# Design review: a minibinder against a bacterial NusG-like domain

The site on this bacterial NusG-like N-terminal domain-containing protein posed a problem of mixed chemistry. An exposed strand offered backbone hydrogen bonds, while the surrounding surface interleaved nonpolar side chains with charged ones and polar loops. A binder had to cover this surface without stranding polar groups away from water.

Target sequence: MPRTPDEYAVYILLSSGHREEVRFPTIQDFQKWYSGTVVPKNDSKEFIKVPIKNIQGEYMVVRPACITAIRVEPIFSGSVERF

Starting minibinder, 94 residues: MSIEEELEKKFEIKVSVRKIGKSGNIAIKVMVKDKKGKRFYIHFPVVSLREYERILRSDLREFLRKFMGISSEKYVDAFINLMMRAIKEALKKQ

Structure prediction before any mutation:
């Protein structure tokens, strides 16, 4: 059976040229955020929250119209510390 | 102590500004950090140097009221003034 990713890196490119990386534990968490937050506001001028490391409740605020591209990348953590 | 001085003690503000080509357009990102270390970032749409102040003040008001939950207009106005001052300082360094 294929390995399940440890998390997903989501790269958000903004029309300003800024690029932000956020992490989701699962693809389902990303899909829930995208369909529940981005899509409903896509045609509005409202700001939305994009979570950054849920540990401390940090977020960024952006208008959906300013999101020019989203790239989703699975992350596999298997590093072994060397001495 | 003034409202602005109180806010300066409670919040750290950092601004990133970038000029886009030769068009007179600018990209602005603002970070606000509270005393607990919680960080908020706001990415503005690209704005022109000629009209950025009016547009940003409107966006900052929405951010402060809706996302930071500040209901007092005196505090919102003071916070906007602080953030606009930081943005103007960052623009001078360009």
């Amino acid at each position: 059976m294929p390995r399940t990713p440890d998390e997903y890196a989501v790269y958000i490119l903004l029309s300003s040229g800024h690029r932000e990386e956020v992490r989701f534990p699962t693809i389902q968490d990303f899909q829930k955020w995208y369909s529940g937050t981005v899509v409903p506001k896509n045609d509005s001028k409202e700001f939305i929250k994009v979570p950054i490391k849920n540990i401390q409740g940090e977020y960024m605020v952006v208008r959906p119209a300013c999101i020019t591209a989203i790239r989703v990348e699975p992350i596999f953590s298997g590093s072994v510390e060397r001495f | 102590m003034s409202i602005e001085e109180e806010l300066e003690k409670k919040f750290e503000i950092k601004v990133s500004v970038r000029k886009i080509g030769k068009s007179g357009n600018i990209a602005i990102k603002v970070m606000v950090k509270d005393k607990k270390g919680k960080r908020f970032y706001i990415h503005f749409p690209v704005v022109s140097l000629r009209e950025y102040e009016r547009i940003l003040r409107s966006d900052l008001r929405e951010f402060l009221r809706k996302f930071m939950g500040i209901s007092s207009e005196k505090y919102v106005d003071a916070f906007i003034n602080l953030m606009m001052r930081a943005i103007k300082e960052a623009l001078k360094k360009q």

All structures and outcomes here were computed rather than measured, and real binding may differ.

In the starting model, the binder's third strand paired with the target backbone at Tyr59 and Val61. Its first two strands reached target Ser16 and Glu20, and its second helix lay over target Phe47. Each step made one binder mutation in the best design so far and was judged against that design.

## Step 1: histidine 43 to leucine

Predicted affinity fell when histidine 43, in the third strand, became leucine. The histidine had sat among target Leu14, His18, Met60 and Val62, hydrogen bonding to Glu20 and pairing with the backbone of Val61. Leucine cannot make the bond to Glu20 and has a different shape, but the mutant could not be placed reliably, so the cause remained uncertain.

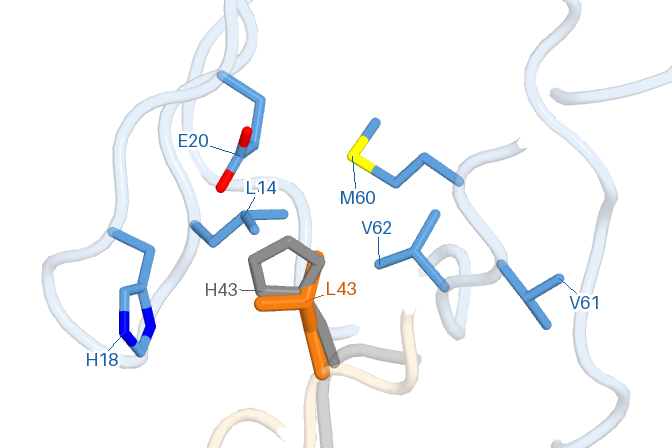
Histidine 43 to leucine, with the old side chain gray, the new one orange, and target residues including Leu14, Glu20 and Met60 blue. These views use one predicted model apiece and draw its polar contacts as dashes; the text counts only contacts that most of the models share.

## Step 2: valine 46 to isoleucine

Changing valine 46 to isoleucine left the ranking about the same. Either side chain at this loop position rested against target Ser16, and the extra carbon found no new partner. Valine stayed.

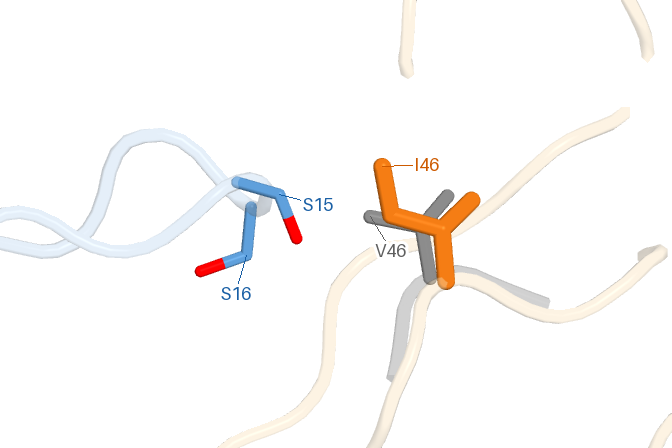
Valine 46 to isoleucine, beside target Ser15 and Ser16.

## Step 3: lysine 29 to arginine

With lysine 29 changed to arginine, the design was predicted to bind worse. This second-strand lysine had formed a salt bridge with target Glu20. Arginine preserves the charge, so its longer reach or broader tip may have fitted poorly, though no dependable model of the complex emerged to show this.

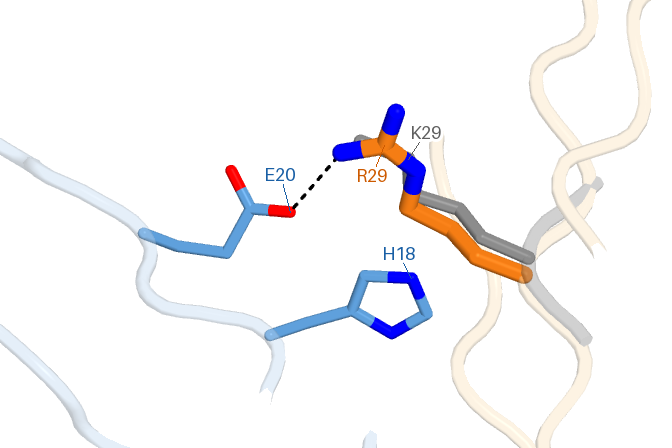
Lysine 29 to arginine, with target His18 and Glu20.

## Step 4: alanine 27 to isoleucine

The mutation of alanine 27 to isoleucine ranked far worse. Alanine's methyl group, on the second strand, had lain against target Ser16. A branched side chain plausibly crowded that loop, although the mutant's position on the target was uncertain. The starting design remained the best so far.

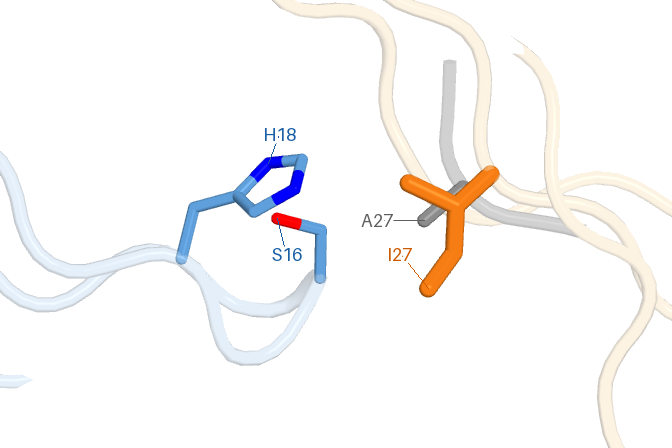
Alanine 27 to isoleucine, near target Ser16 and His18.

## Step 5: lysine 38 to leucine

Predicted affinity rose sharply when lysine 38 became leucine, and the mutation was carried forward. At this third-strand position, lysine had touched target Gly57, whereas leucine also reached Tyr59. Binder Arg39 gained backbone hydrogen bonds to both, and binder Phe40 met target Lys49.

Longer strand pairing and added nonpolar contact probably outweighed the losses: binder Tyr41 left target Met60, and binder Phe67 lost its backbone hydrogen bond to target Tyr59.

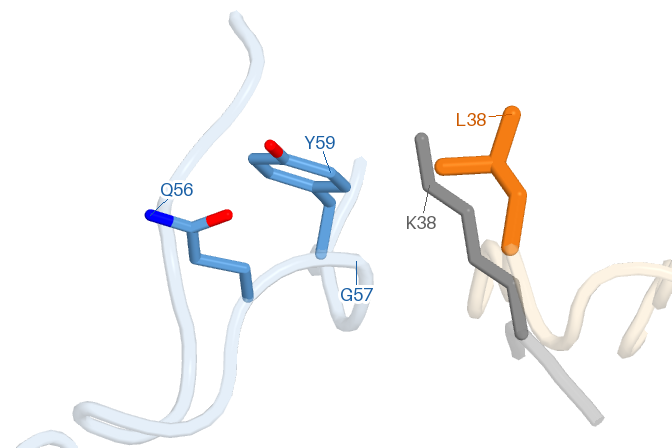
Lysine 38 to leucine, with target Gln56, Gly57 and Tyr59.

## Step 6: phenylalanine 40 to arginine

Changing phenylalanine 40 to arginine was computed to be favorable, and this mutation was also kept. The third-strand ring had lain against target Lys49, Tyr59 and Val61. Arginine retained the Tyr59 contact and hydrogen bonded to the backbone of Gly57, suggesting that a long stem with a donor tip suited this spot.

Nearby, binder Leu38 shifted from target Tyr59 to Glu58, and binder Tyr41 regained target Met60. Binder Arg39 traded its pairing with target Gly57 and its packing against Glu58 for a backbone hydrogen bond to Glu58.

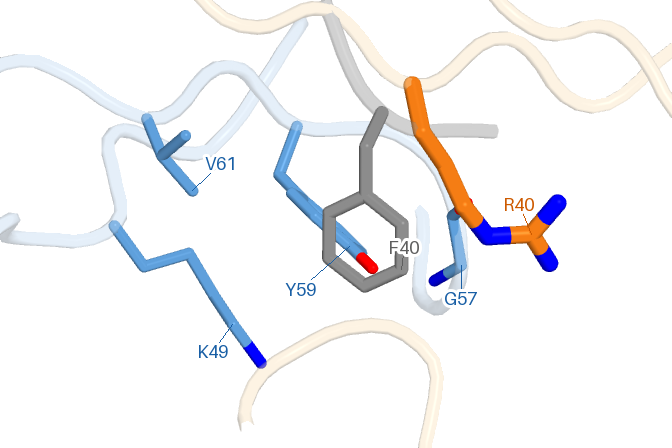
Phenylalanine 40 to arginine, with target Lys49, Gly57, Tyr59 and Val61.

## Step 7: serine 16 to aspartate

Mutating the binder's serine 16 to aspartate made little difference to predicted affinity, so serine stayed. Both residues only grazed target His18 from the first strand. Binder Lys29 gained contact with that histidine while binder Arg18 lost its hydrogen bond to target Ser16, changes that may have offset each other.

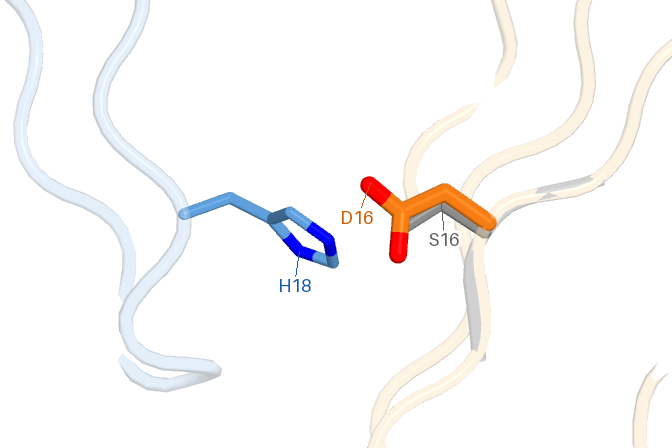
Binder serine 16 to aspartate, near target His18.

## Step 8: tyrosine 41 to phenylalanine

The change from tyrosine 41 to phenylalanine was computed to be neutral and was not adopted. Both rings covered target Ile52 and Met60, and the third strand's pairing with target Tyr59 and Val61 persisted. The hydroxyl therefore appeared dispensable.

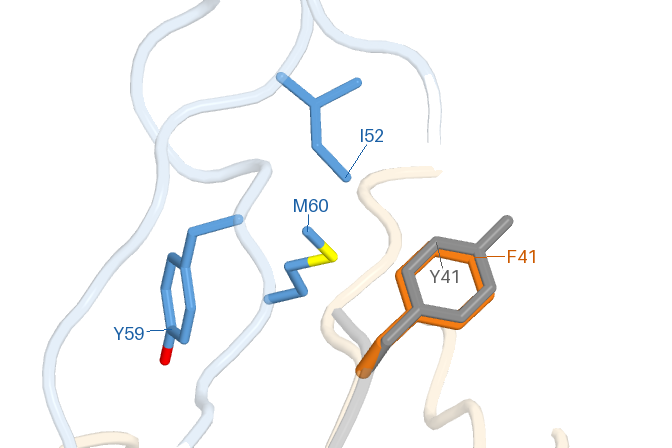
Tyrosine 41 to phenylalanine, with target Ile52, Tyr59 and Met60.

## Step 9: histidine 43 to isoleucine

With histidine 43 changed to isoleucine, the design ranked better and became the best so far. Isoleucine gave up the hydrogen bond to target Glu20 but still nestled against Leu14, His18, Glu20, Met60 and Val62 and paired with Val61. Binder Lys29 also gained contact with target His18, and binder Pro45 with target Phe47.

The bond to Glu20 was evidently not essential, so its loss alone could hardly explain the leucine result. Isoleucine branches next to the backbone and favors strands, which may have suited this largely nonpolar pocket. However, leucine was tried before positions 38 and 40 changed, so the comparison was imperfect.

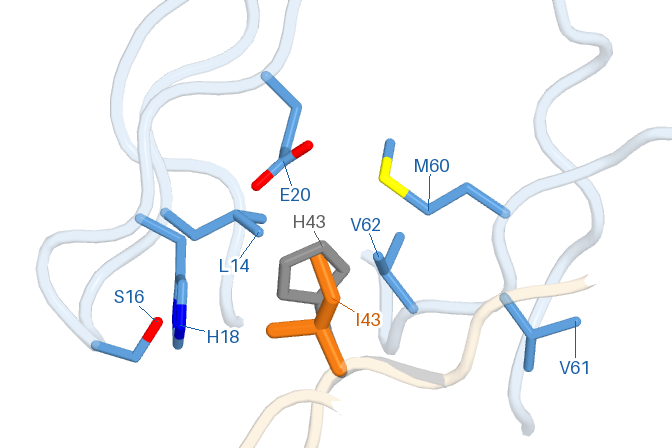
Histidine 43 to isoleucine, among target Leu14, His18, Glu20, Met60 and Val62.

## Step 10: glutamate 62 to glutamine

Predicted affinity held steady when glutamate 62, in the second helix, became glutamine. Glutamate had only brushed target Glu46 and Phe47. Glutamine hydrogen bonded to the Phe47 backbone, perhaps merely replacing a bond to water, and was not kept.

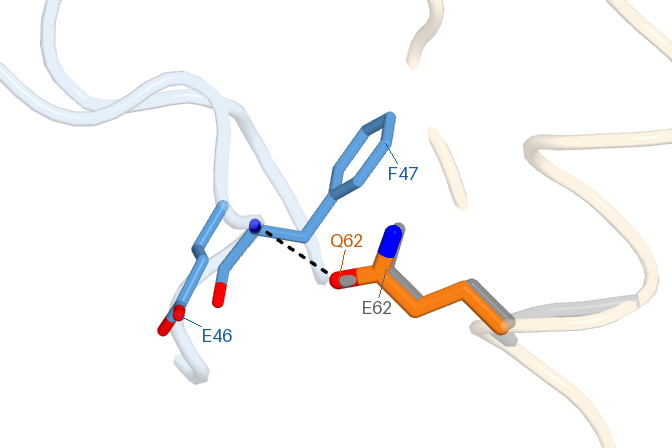
Glutamate 62 to glutamine, beside target Glu46 and Phe47.

## Step 11: glutamate 62 to aspartate

Shortening glutamate 62 to aspartate left the ranking essentially unchanged, and glutamate stayed. Aspartate made no lasting target contact. Binder Lys66 lost its salt bridge with target Glu46 but also escaped the like charge of target Lys41, so attraction and repulsion may have been removed together.

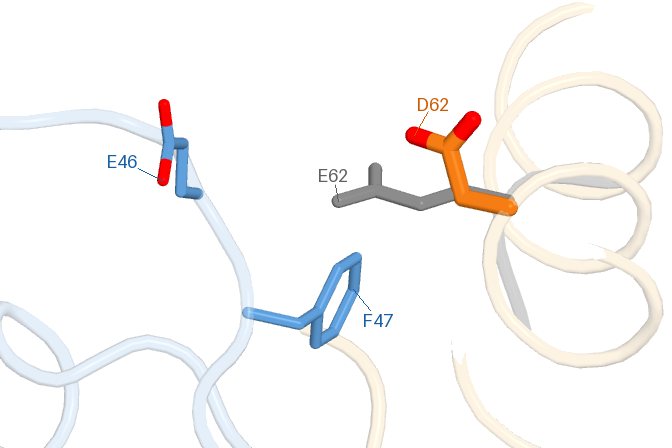
Glutamate 62 to aspartate, with target Glu46 and Phe47.

## Step 12: leucine 38 to phenylalanine

The design with leucine 38 changed to phenylalanine was predicted to bind about equally well. The ring met target Gly57 and Glu58 just as leucine had, gaining no partner from its larger surface. Leucine was retained.

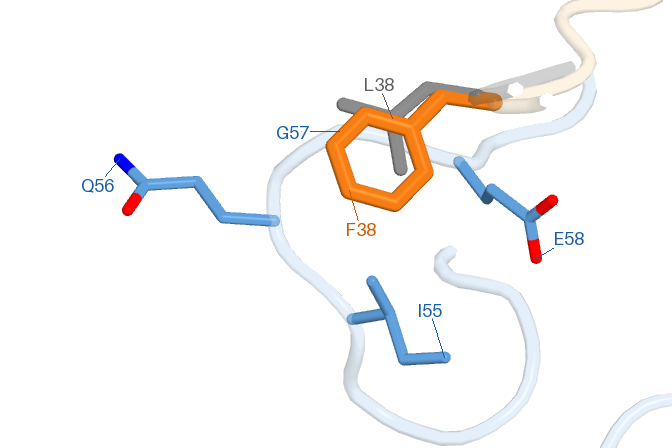
Leucine 38 to phenylalanine, along the target loop from Ile55 to Glu58.

## Step 13: arginine 40 to glycine

Mutating arginine 40 to glycine was computed to be strongly unfavorable. The hydrogen bond to target Gly57 vanished, along with most of the Tyr59 contact. Target Glu58 lost its contact with binder Leu38 and its hydrogen bond to binder Arg39, though it now touched binder Tyr41. Glycine's flexibility may also have loosened the pairing strand.

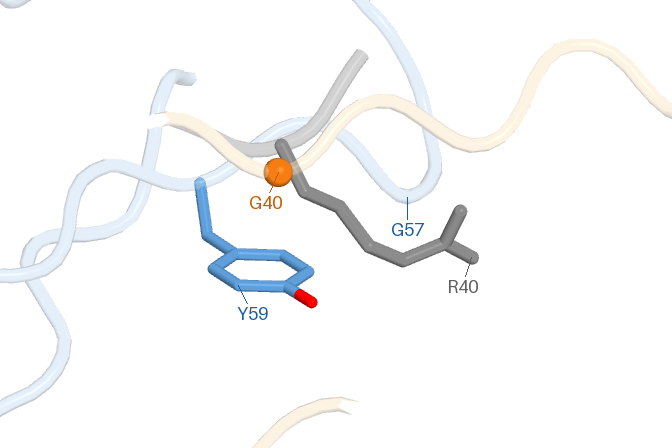
Arginine 40 to glycine, with target Gly57 and Tyr59.

## Step 14: leucine 38 to glutamate

Predicted affinity fell steeply when leucine 38 became glutamate. Leucine had rested on target Gly57 and Glu58, so the mutation probably brought negative charges together while removing nonpolar surface. The mutant gave no trustworthy bound arrangement against which to check this.

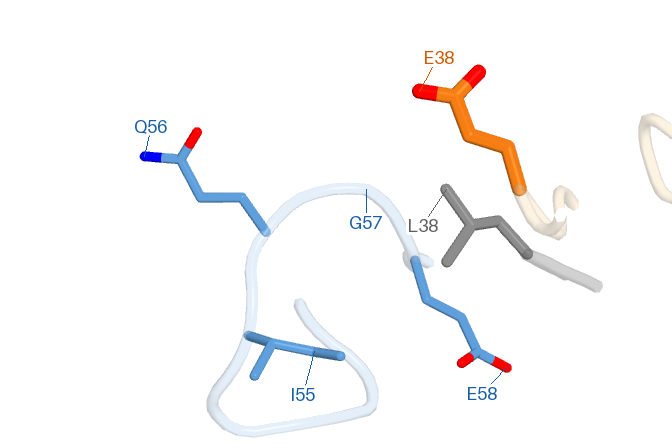
Leucine 38 to glutamate, with target Ile55, Gln56, Gly57 and Glu58.

## Step 15: lysine 66 to arginine

The mutation of lysine 66 to arginine ranked about level and was set aside. This second-helix residue exchanged a salt bridge with target Glu46 for a hydrogen bond to the Phe47 backbone, apparently an even trade. Its positive charge remained near target Lys41.

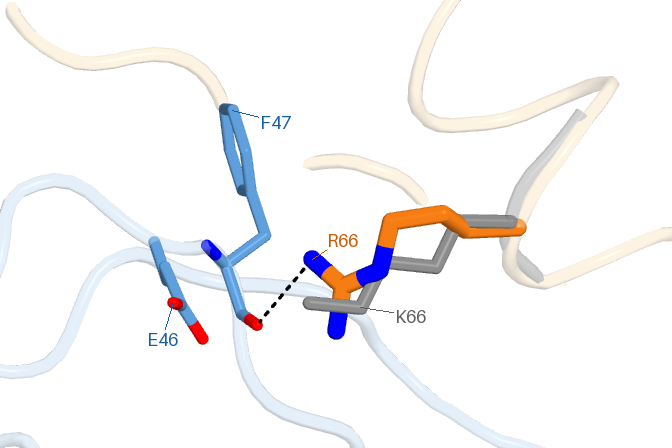
Lysine 66 to arginine, beside target Glu46 and Phe47.

## Step 16: arginine 18 to tyrosine

After arginine 18 was changed to tyrosine, the design was predicted to bind far worse. The first-strand arginine had hydrogen bonded to the backbone of target Ser16, whereas tyrosine leaned on target His18. That histidine gained contact with binder Ile20 and Ala27 but lost binder Lys29 and Ile43. Binder Ile20 also met target Ser16, and binder Pro45 left target Phe47.

The same hydrogen bond had disappeared without a net penalty in step 7, so the wider rearrangement seemed the likelier cause.

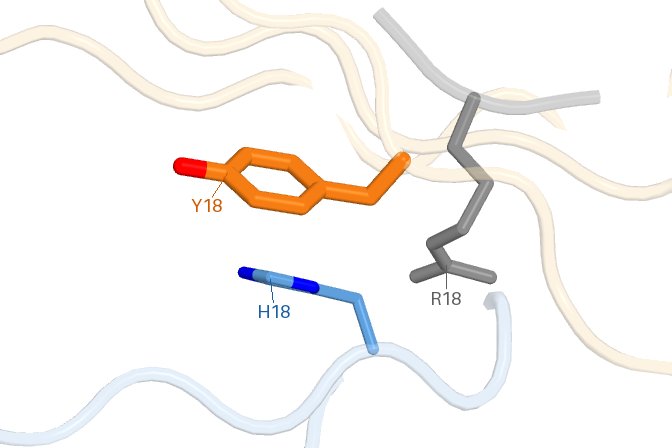
Binder arginine 18 to tyrosine near target His18, with the old binder superimposed on the new pose.

## The resulting design

The best design overall came from step 9 and ranked far better than the start. It combined lysine 38 to leucine, phenylalanine 40 to arginine and histidine 43 to isoleucine, and its interface was predicted with confidence.

Final sequence: MSIEEELEKKFEIKVSVRKIGKSGNIAIKVMVKDKKGLRRYIIFPVVSLREYERILRSDLREFLRKFMGISSEKYVDAFINLMMRAIKEALKKQ

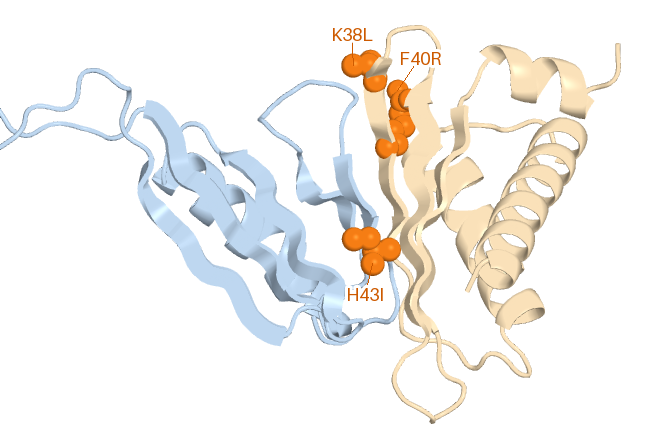
The whole final complex, with the target pale blue, the binder pale orange and the mutated side chains as orange spheres.

## What this target wants from a binder

The predictions favored a binder strand paired with target Tyr59 and Val61, and every gain came from that strand. They preferred a nonpolar side chain at binder position 38, where leucine and phenylalanine were comparable, and arginine at 40 to lie on target Tyr59 and reach the Gly57 backbone. Tyrosine or phenylalanine served at 41, and isoleucine did best of the residues tried at 43.

Facing the target stretch from Ser16 to Glu20, they favored keeping binder Arg18, the small Ala27 and the salt-bridging Lys29. The second helix covered target Phe47, but conservative changes at binder positions 62 and 66 mattered little.

The predictions argued against charge at binder position 38, glycine at 40, bulk at 27, tyrosine at 18 and arginine at 29, as well as leucine at 43, at least in the starting design.